# Reading an antibody interface on a winged helix domain

A tyrosine on one of the target's helices touches both antibody chains at once. The target is an ArnR1-like winged helix-turn-helix domain-containing protein from Caldisphaera, and the binder is an antibody Fv. All structures here, and all gains, losses and ties, come from computation rather than measurement.

Target sequence: MVILVEQKKNRSRVKIYLDILETIEKEDKARLTRIMYNANIPYDRLLKYIDELKQKEIINEINDGDNRYYILTNKGKEFVKELKKIDSFLRGFGLSL

Starting design: VH: QVQLVQSGAEVKKPGSSVKVSCKASGYTSDDYFMHWVRQAPGQGLEWMGWIIFEYGNIQYNEKFKGRVTITADKSTSTAYMELSSLRSEDTAVYYCARDGDLRSYWGQGTTVTVSS VL: DIQMTQSPSSLSASVGDRVTITCKASQNIGNYLAWYQQKPGKAPKSLISSGSYLQSGVPSRFSGSGSGTDFTLTISSLQPEDFATYFCQQFYHDPLTFGQGTKVEIK

The two are predicted to dock like this:
């Protein structure tokens, strides 16, 4: 069976942040292309979210030769932890982020 | 070290299609953007779209919506750009460019001439 | 679409001169700007990425500065081999767009 990448439905800004950050968490460090694929976010919107998360000190960027990677800060790890708790709590009421 | 080699020049009639290839060599990483950019004679550069080799994600410039198709074959490290319903204003040099976030590498260009 | 406007469109300068080329974006693009050099009959060559990151193999007389909407490419001491057309390019927002180019002629 061929798995097609479908356009994601409208997500809250917080849900989009969580999708991005969970990708970075799973990979330990992540390329922009990997985040874009896994979180299914258009390029230009992803750049905006990345800049916001950097400004909030939730992620850092590291450069290695021709490549740029994003990593979670300690603050970012706590942010993801708390967002996952809130998401789980909301799902208990049939709500979502 | 990264090298992009494009297919040869083409002469086409209006209403036909052209498919340009771009073969990458040097490194085997597929996790990069491959852009297509064109330059009409005496003009600036115009972005046509990109594909991510590894994942197949594609973005097109809306100006070319419906006429451009970008594909990639990971097994041969080759990207393709096909432009259909050609017009005289599509006469240009077509470039592929590999973007690894902090640096880009460009192919030598493929001249496409559209004439009656 | 984000318009990229370069100034000047062309210039003539002597070997050893300091040359500056400006690029203005129609909206804030952070530091998502690259500079390219193109010689006649050749593909563009990457000079600077992310506003100020000098590419490997590019002479140190080239530098980039700026962020937001206003960017500058500087050649601190112009050399004969710097005869070329220079382009800026934003990669912040689709469609990716280029400046119209600045032709640098050596006198």
């Amino acid at each position: 069976m061929v798995i097609l990448v479908e356009q994601k439905k409208n997500r809250s800004r917080v849900k989009i942040y969580l999708d991005i950050l969970e990708t970075i968490e799973k990979e330990d460090k992540a390329r922009l292309t990997r985040i874009m694929y896994n979180a299914n976010i258009p390029y230009d919107r992803l750049l905006k979210y990345i800049d916001e998360l950097k400004q909030k000190e939730i992620i850092n960027e590291i450069n290695d030769g021709d490549n740029r990677y994003y990593i979670l800060t300690n603050k970012g790890k706590e942010f993801v932890k708390e967002l996952k708790k809130i998401d789980s709590f909301l799902r208990g009421f049939g709500l979502s982020l | 070290q990264v090298q992009l080699v494009q297919s040869g020049a083409e002469v086409k009639k209006p209403g036909s299609s052209v498919k340009v290839s771009c073969k990458a060599s040097g490194y085997t990483s597929d996790d990069y953007f491959m852009h297509w950019v064109r330059q009409a004679p005496g003009q600036g550069l115009e972005w046509m779209g990109w594909i991510i080799f590894e994942y197949g994600n594609i973005q097109y410039n809306e100006k070319f919506k419906g006429r451009v198709t970008i594909t990639a074959d990971k097994s041969t490290s080759t990207a393709y750009m096909e432009l259909s319903s050609l017009r005289s204003e599509d006469t240009a040099v077509y470039y592929c460019a590999r973007d690894g976030d902090l640096r880009s590498y460009w192919g030598q260009g493929t001249t496409v001439t559209v004439s009656s | 679409d984000i318009q990229m406007t370069q100034s000047p469109s062309s210039l003539s300068a002597s070997v050893g001169d300091r040359v500056t080329i400006t690029c203005k974006a129609s909206q804030n693009i952070g530091n998502y700007l690259a500079w390219y050099q193109q010689k006649p009959g050749k593909a563009p060559k990457s000079l600077i990425s992310s506003g100020s990151y000098l590419q490997s193999g590019v002479p140190s007389r080239f530098s980039g500065s700026g962020s937001g909407t206003d960017f500058t490419l500087t050649i601190s001491s112009l050399q004969p081999e710097d005869f070329a057309t220079y382009f800026c390019q934003q990669f912040y927002h689709d469609p990716l767009t280029f400046g119209q180019g600045t032709k640098v002629e050596i006198k």

Numbering is sequential along each chain, and binder residues are marked VH or VL. That tyrosine is target Y43. Around it, VH covers target T33, M36 and Y37, VL faces target D44, L47 and D51, and CDR-H3 reaches target D66 and R68. Each round tests a mutation on the best design so far, and only improvements are carried forward.

## 1. VL Y32F

VL Y32, in CDR-L1, rests against target L47 and D51 and hydrogen-bonds to D51. What happens when VL Y32F removes its hydroxyl?

Computed binding stays about level. The phenylalanine keeps only L47, while VL F91 picks up target R68 and VL Y92 settles against L47. These contacts may offset the lost bond.

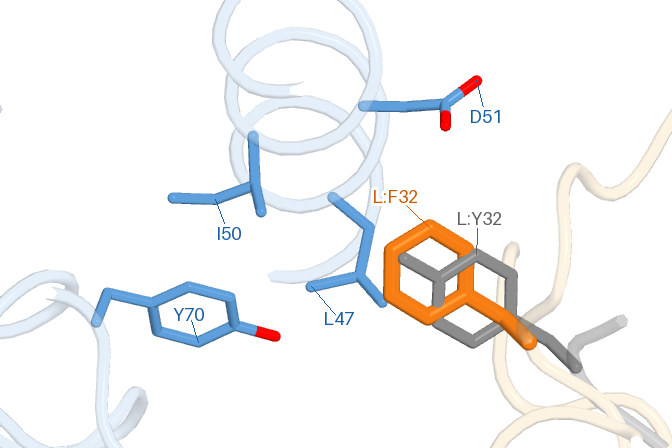
VL Y32F near target L47, I50 and D51, with the old side chain gray, the new one orange and target residues blue. These views use one predicted model apiece and draw its polar contacts as dashes; the text follows the consensus of the predictions, so the two can differ.

## 2. VL Y92R

In CDR-L3, VL Y92 only grazes target Y43, D44, L47, K48 and D51. How does an arginine fare here?

VL Y92R is predicted to bind better and is carried forward. The arginine hydrogen-bonds to the backbone of D44 and lies along L47, although VH L102 loses a backbone bond to target D66. A long, flexible side chain with a donor at its tip probably suits this helix, and the nearby acids may welcome its charge.

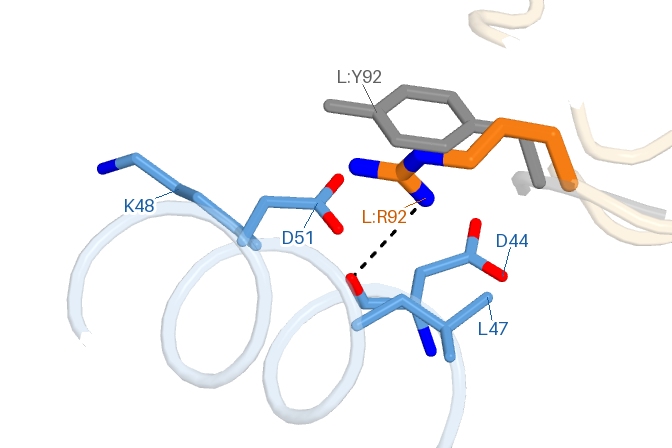
VL Y92R beside target D44, L47, K48 and D51.

## 3. VL G30N

VL G30, in CDR-L1, has no lasting contact with the target. What does VL G30N do by giving it a side chain?

The prediction hardly moves. The asparagine hydrogen-bonds to target D51, but an exposed bond may do little more than replace one with water.

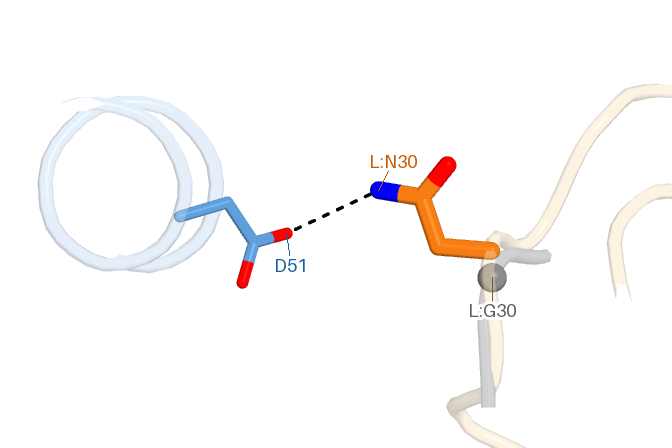
VL G30N beside target D51.

## 4. VH Y32R

VH Y32, in CDR-H1, touches target R31 and N67 and hydrogen-bonds to N67. Does it matter if VH Y32R puts a positive charge here?

The designs tie in silico. The arginine keeps the N67 bond but sits near the like charge of R31. CDR-H3 gains bonds to target D66 and R68 while VH Y55 loses one to target R34, so the effects may cancel.

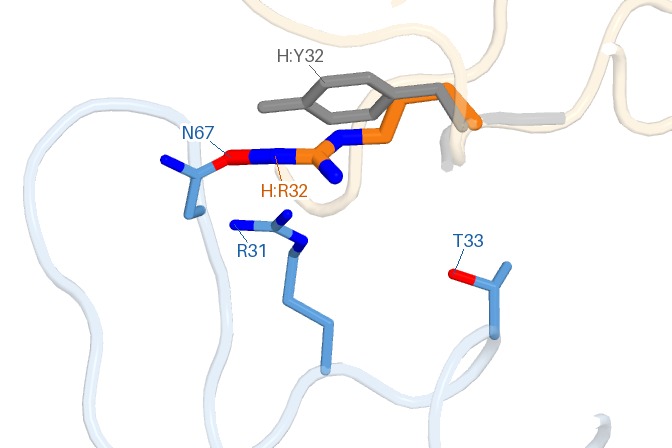
VH Y32R with target R31, T33 and N67.

## 5. VH N57M

VH N57, in CDR-H2, just brushes target Y37. What follows when its amide gives way to methionine?

With VH N57M, computed binding goes up, and this becomes the best design so far. The methionine nestles against both M36 and Y37 of the target. Its flexible, nonpolar chain likely covers a greasy patch that the short, polar asparagine left open.

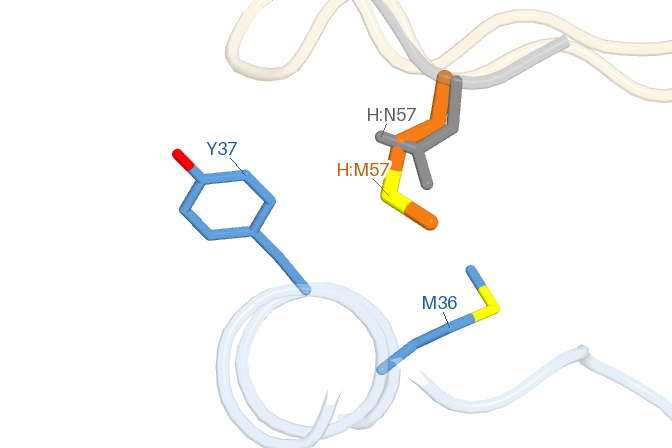
VH N57M beside target M36 and Y37.

## 6. VH S29H

VH S29 belongs to CDR-H1 but makes no regular target contact. Does the larger ring of VH S29H change anything?

Predicted binding is essentially unchanged. The histidine finds no lasting partner either, and a new contact between VL Y53 and target N63 brings no evident benefit.

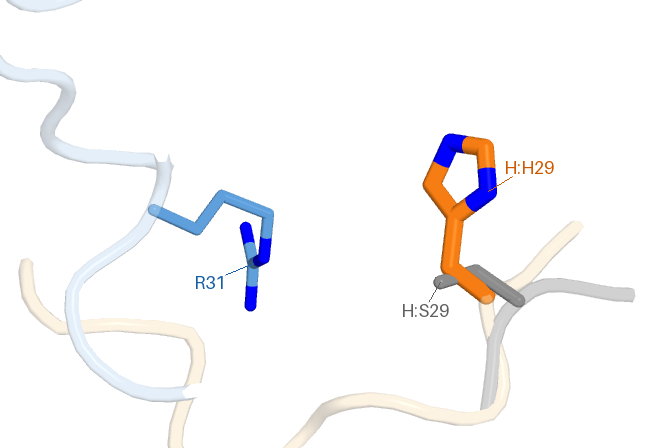
VH S29H shown with target R31.

## 7. VH R103H

VH R103, in CDR-H3, leans against target D66. What comes of VH R103H, which shortens the side chain and removes most of its charge?

The two are comparable by the score. Histidine leans on D66 too, suggesting that this contact does not require a full positive charge.

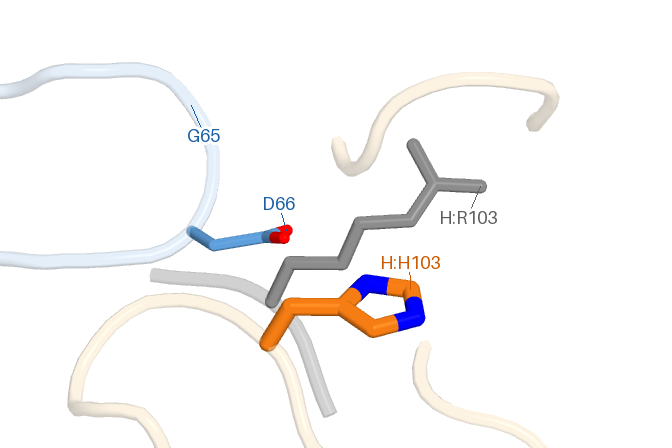
VH R103H next to target G65 and D66.

## 8. VH Y32F

Return to VH Y32, which touches target R31 and hydrogen-bonds to target N67. What happens when VH Y32F keeps only the ring?

Computed binding holds steady. The phenylalanine merely skims target R31 and T33, while VH R103 forms a salt bridge with target D66. The N67 bond seems dispensable, or else compensated.

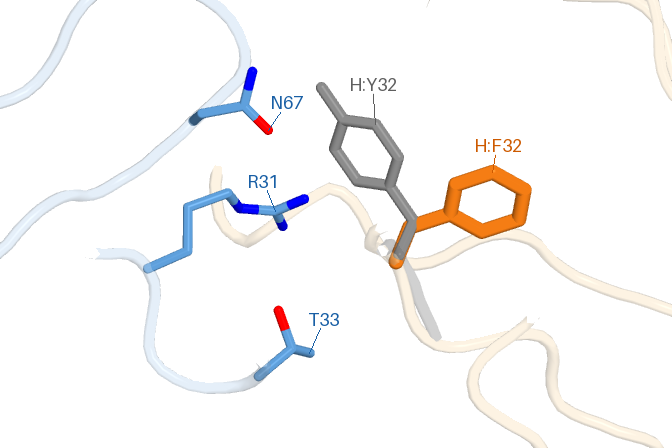
VH Y32F near target R31, T33 and N67.

## 9. VH I52L

VH I52, in CDR-H2, sits against target T33. VH I52L moves a branch one carbon outward. Does the interface notice?

The mutation is predicted to impair binding. Leucine touches target M36 as well as T33, and VH Y105 loses its hydrogen bond to target D66. These contacts do not clearly explain the drop, though isoleucine's shape may fit the loop better.

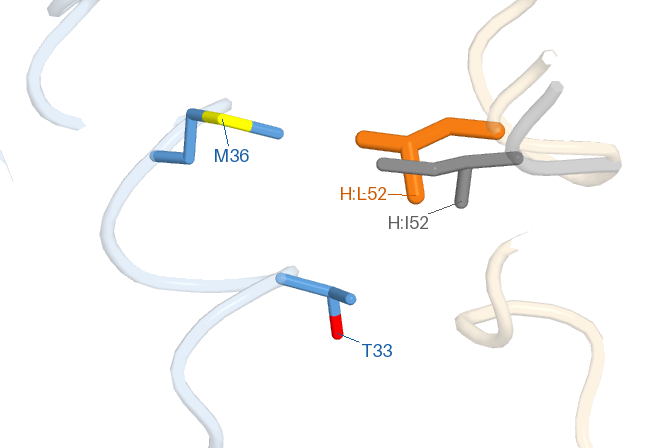
VH I52L beside target T33 and M36.

## 10. VH G100Y

VH G100, in CDR-H3, lies within faint reach of target R31, D66, N67 and R68. What does the bulk of VH G100Y do?

It makes no real difference in silico. The ring meets N67, and VH D101 and VH R103 form salt bridges with R68 and D66, respectively, while VH D31 loses a backbone bond to target T33. More contacts need not mean better predicted binding.

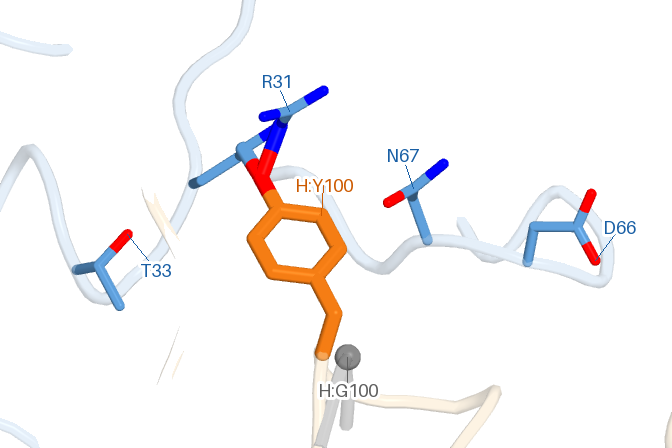
VH G100Y among target R31, T33, D66 and N67.

## 11. VH Y32Q

VH Y32Q replaces the ring that touches target R31 and N67 with a flexible amide. How does that compare?

The result is a computed draw. Glutamine scarcely reaches either residue. VH D101 gains a bond to the backbone of target R68, while VH D31 and VH Y105 lose theirs to target R31 and D66. With arginine, phenylalanine and glutamine all tolerated, this position appears undemanding.

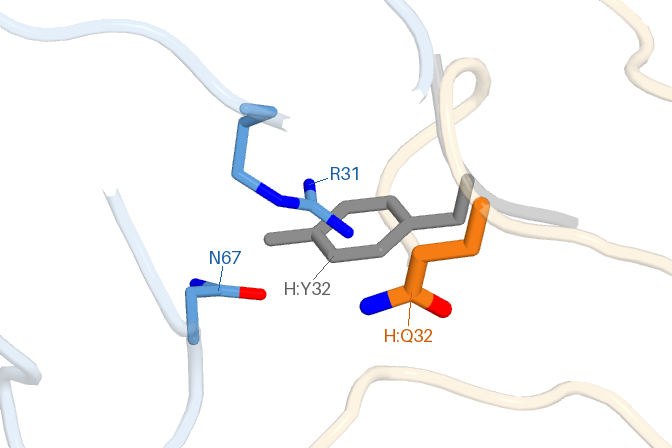
VH Y32Q near target R31 and N67.

## 12. VL Y32F

VL Y32 still touches target L47 and hydrogen-bonds to target D51. What does VL Y32F do now that VL R92 and VH M57 are present?

This design underperforms in silico. The phenylalanine contacts L47 and target R68 but gives up D51. Despite gains elsewhere, VL R92 loses its bond to the target D44 backbone, and VH Y105 its bond to target D66. The tyrosine may help position the arginine, which would explain why the same mutation was neutral in round 1.

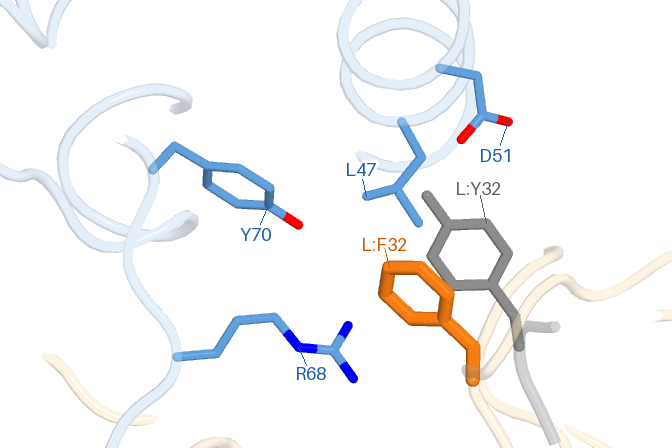
VL Y32F with target L47, D51 and R68.

## 13. VL R92S

VL R92 lies along target L47 and bonds to the backbone of target D44. What if VL R92S puts a small polar group there?

Computed binding goes down. Serine is hardly in contact with either residue. It can donate a hydrogen bond, but is probably too short to deliver it.

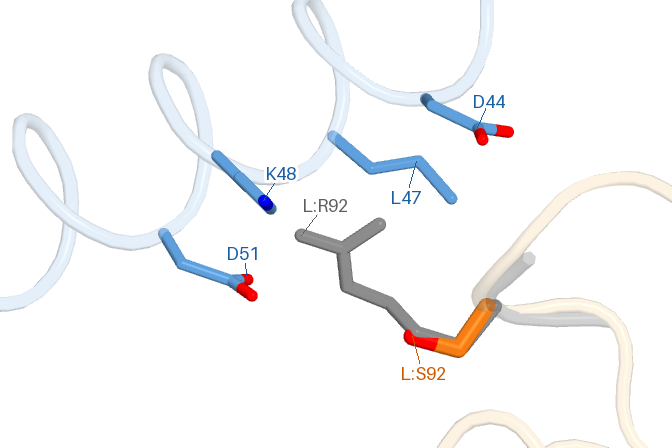
VL R92S facing target D44, L47, K48 and D51.

## 14. VH D31Q

VH D31, in CDR-H1, bonds through its backbone to target R31 and T33. How does the longer, neutral side chain of VH D31Q affect things?

The variant is predicted to bind worse. Only the T33 bond survives. The aspartate formed a salt bridge with R31 in the starting design, so its charge may help hold the loop near that arginine.

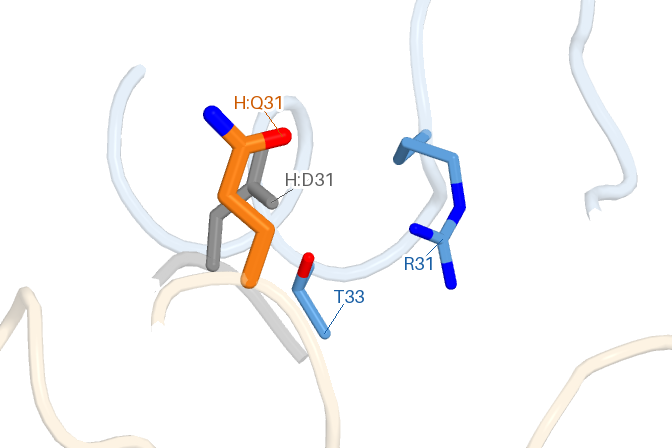
VH D31Q beside target R31 and T33.

## 15. VH M57Y

VH M57 spans target M36 and Y37. How does an aromatic ring handle that patch in VH M57Y?

It is inferior by the score. Tyrosine keeps Y37 but loses M36, perhaps because a rigid ring cannot bend to meet both. Elsewhere, VH R98 comes near the like charge of target R31, which may offset new contacts with target D66 and N63.

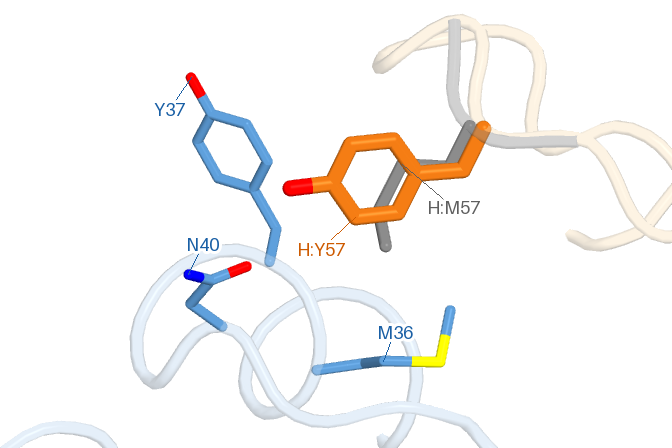
VH M57Y near target M36, Y37 and N40.

## 16. VH D101G

VH D101, in CDR-H3, rests against target R68. What happens when VH D101G removes the acidic side chain altogether?

The mutation is predicted to improve binding and is kept. The glycine's backbone hydrogen-bonds to R68. VL R92 gains a salt bridge with target D51 and VL H93 a bond to target D44, while VH D31 loses a backbone bond to target T33 and VH L102 leaves R68. Glycine plausibly lets the loop sit closer, subtly reseating the whole Fv.

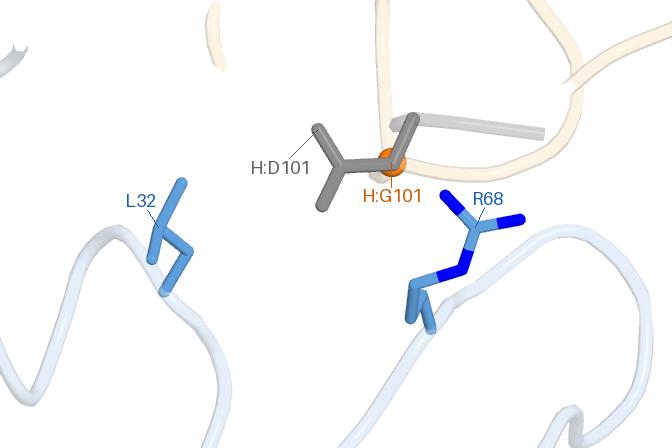
VH D101G with target L32 and R68.

## 17. VL R92Y

VL R92 now engages target L47, the D44 backbone and D51. How does the original tyrosine, restored by VL R92Y, do in this setting?

Predicted binding falls. The ring again only skims the helix, and new contacts from VH M57 to target L4 and from VL H93 to D44 do not compensate. Tyrosine and serine both trail arginine, which suggests that reach and a positively charged donor matter more than bulk.

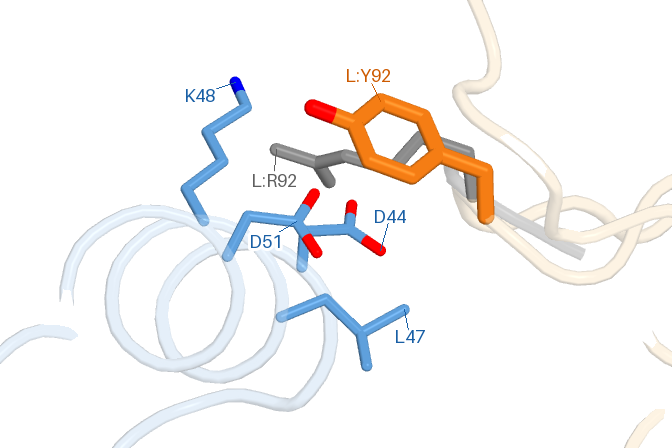
VL R92Y beside target D44, L47, K48 and D51.

## 18. VL H93T

VL H93, in CDR-L3, hydrogen-bonds to target D44. What is the effect of the smaller side chain in VL H93T?

Computed binding is much the same, so the histidine stays. Threonine has little contact with D44, and VL R92 loses its salt bridge with target D51. Neither interaction seems essential, so the arginine's value may lie more in its backbone bond and its contact with target L47.

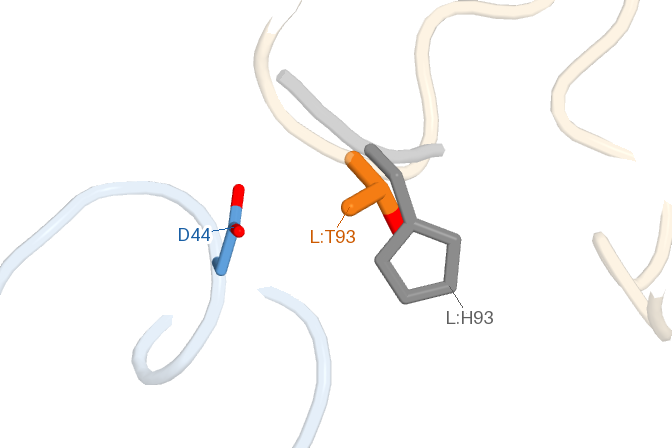
VL H93T next to target D44.

## What this target wants from a binder

The best design overall carries VL Y92R, VH N57M and VH D101G. It is predicted to bind far better than the start, with a confidently modelled interface.

Final design: VH: QVQLVQSGAEVKKPGSSVKVSCKASGYTSDDYFMHWVRQAPGQGLEWMGWIIFEYGMIQYNEKFKGRVTITADKSTSTAYMELSSLRSEDTAVYYCARDGGLRSYWGQGTTVTVSS VL: DIQMTQSPSSLSASVGDRVTITCKASQNIGNYLAWYQQKPGKAPKSLISSGSYLQSGVPSRFSGSGSGTDFTLTISSLQPEDFATYFCQQFRHDPLTFGQGTKVEIK

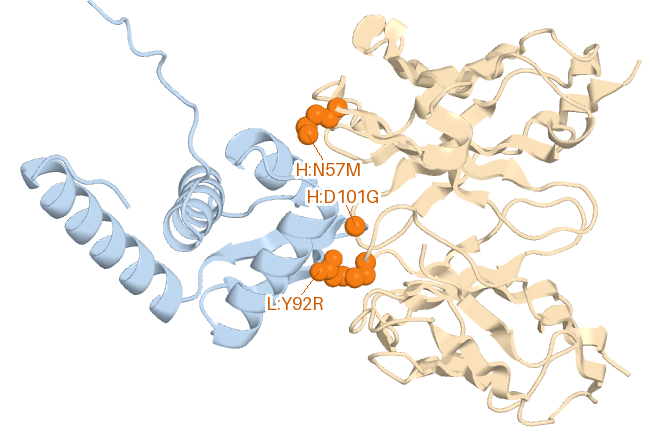
The final complex, with the target pale blue, the binder pale orange and side chains that differ from the start as orange spheres.

On the helix bearing target D44, L47 and D51, the predictions favor a long, positively charged donor at VL 92, accompanied by the hydroxyl of VL Y32. Over target M36 and Y37, they favor a flexible nonpolar side chain at VH 57, and against target T33, isoleucine over leucine at VH 52. Near target R31 they prefer aspartate to glutamine at VH 31. Beside target R68 they favor glycine at VH 101, whose backbone makes the bond.

VH F33, W50 and Y55 supply further aromatic cover, VH L102 and Y105 meet the loop around target D66, and VL S50 and F91 bond to target R68 and Y43, respectively. These positions were never mutated, so their preferences remain open.

The predictions argue against serine or tyrosine at VL 92, asparagine or tyrosine at VH 57, and removing the VL Y32 hydroxyl once VL R92 is present. They show little reward for the changes tried at VH 29, 32, 100 and 103 or VL 30 and 93, even where these add a hydrogen bond or salt bridge.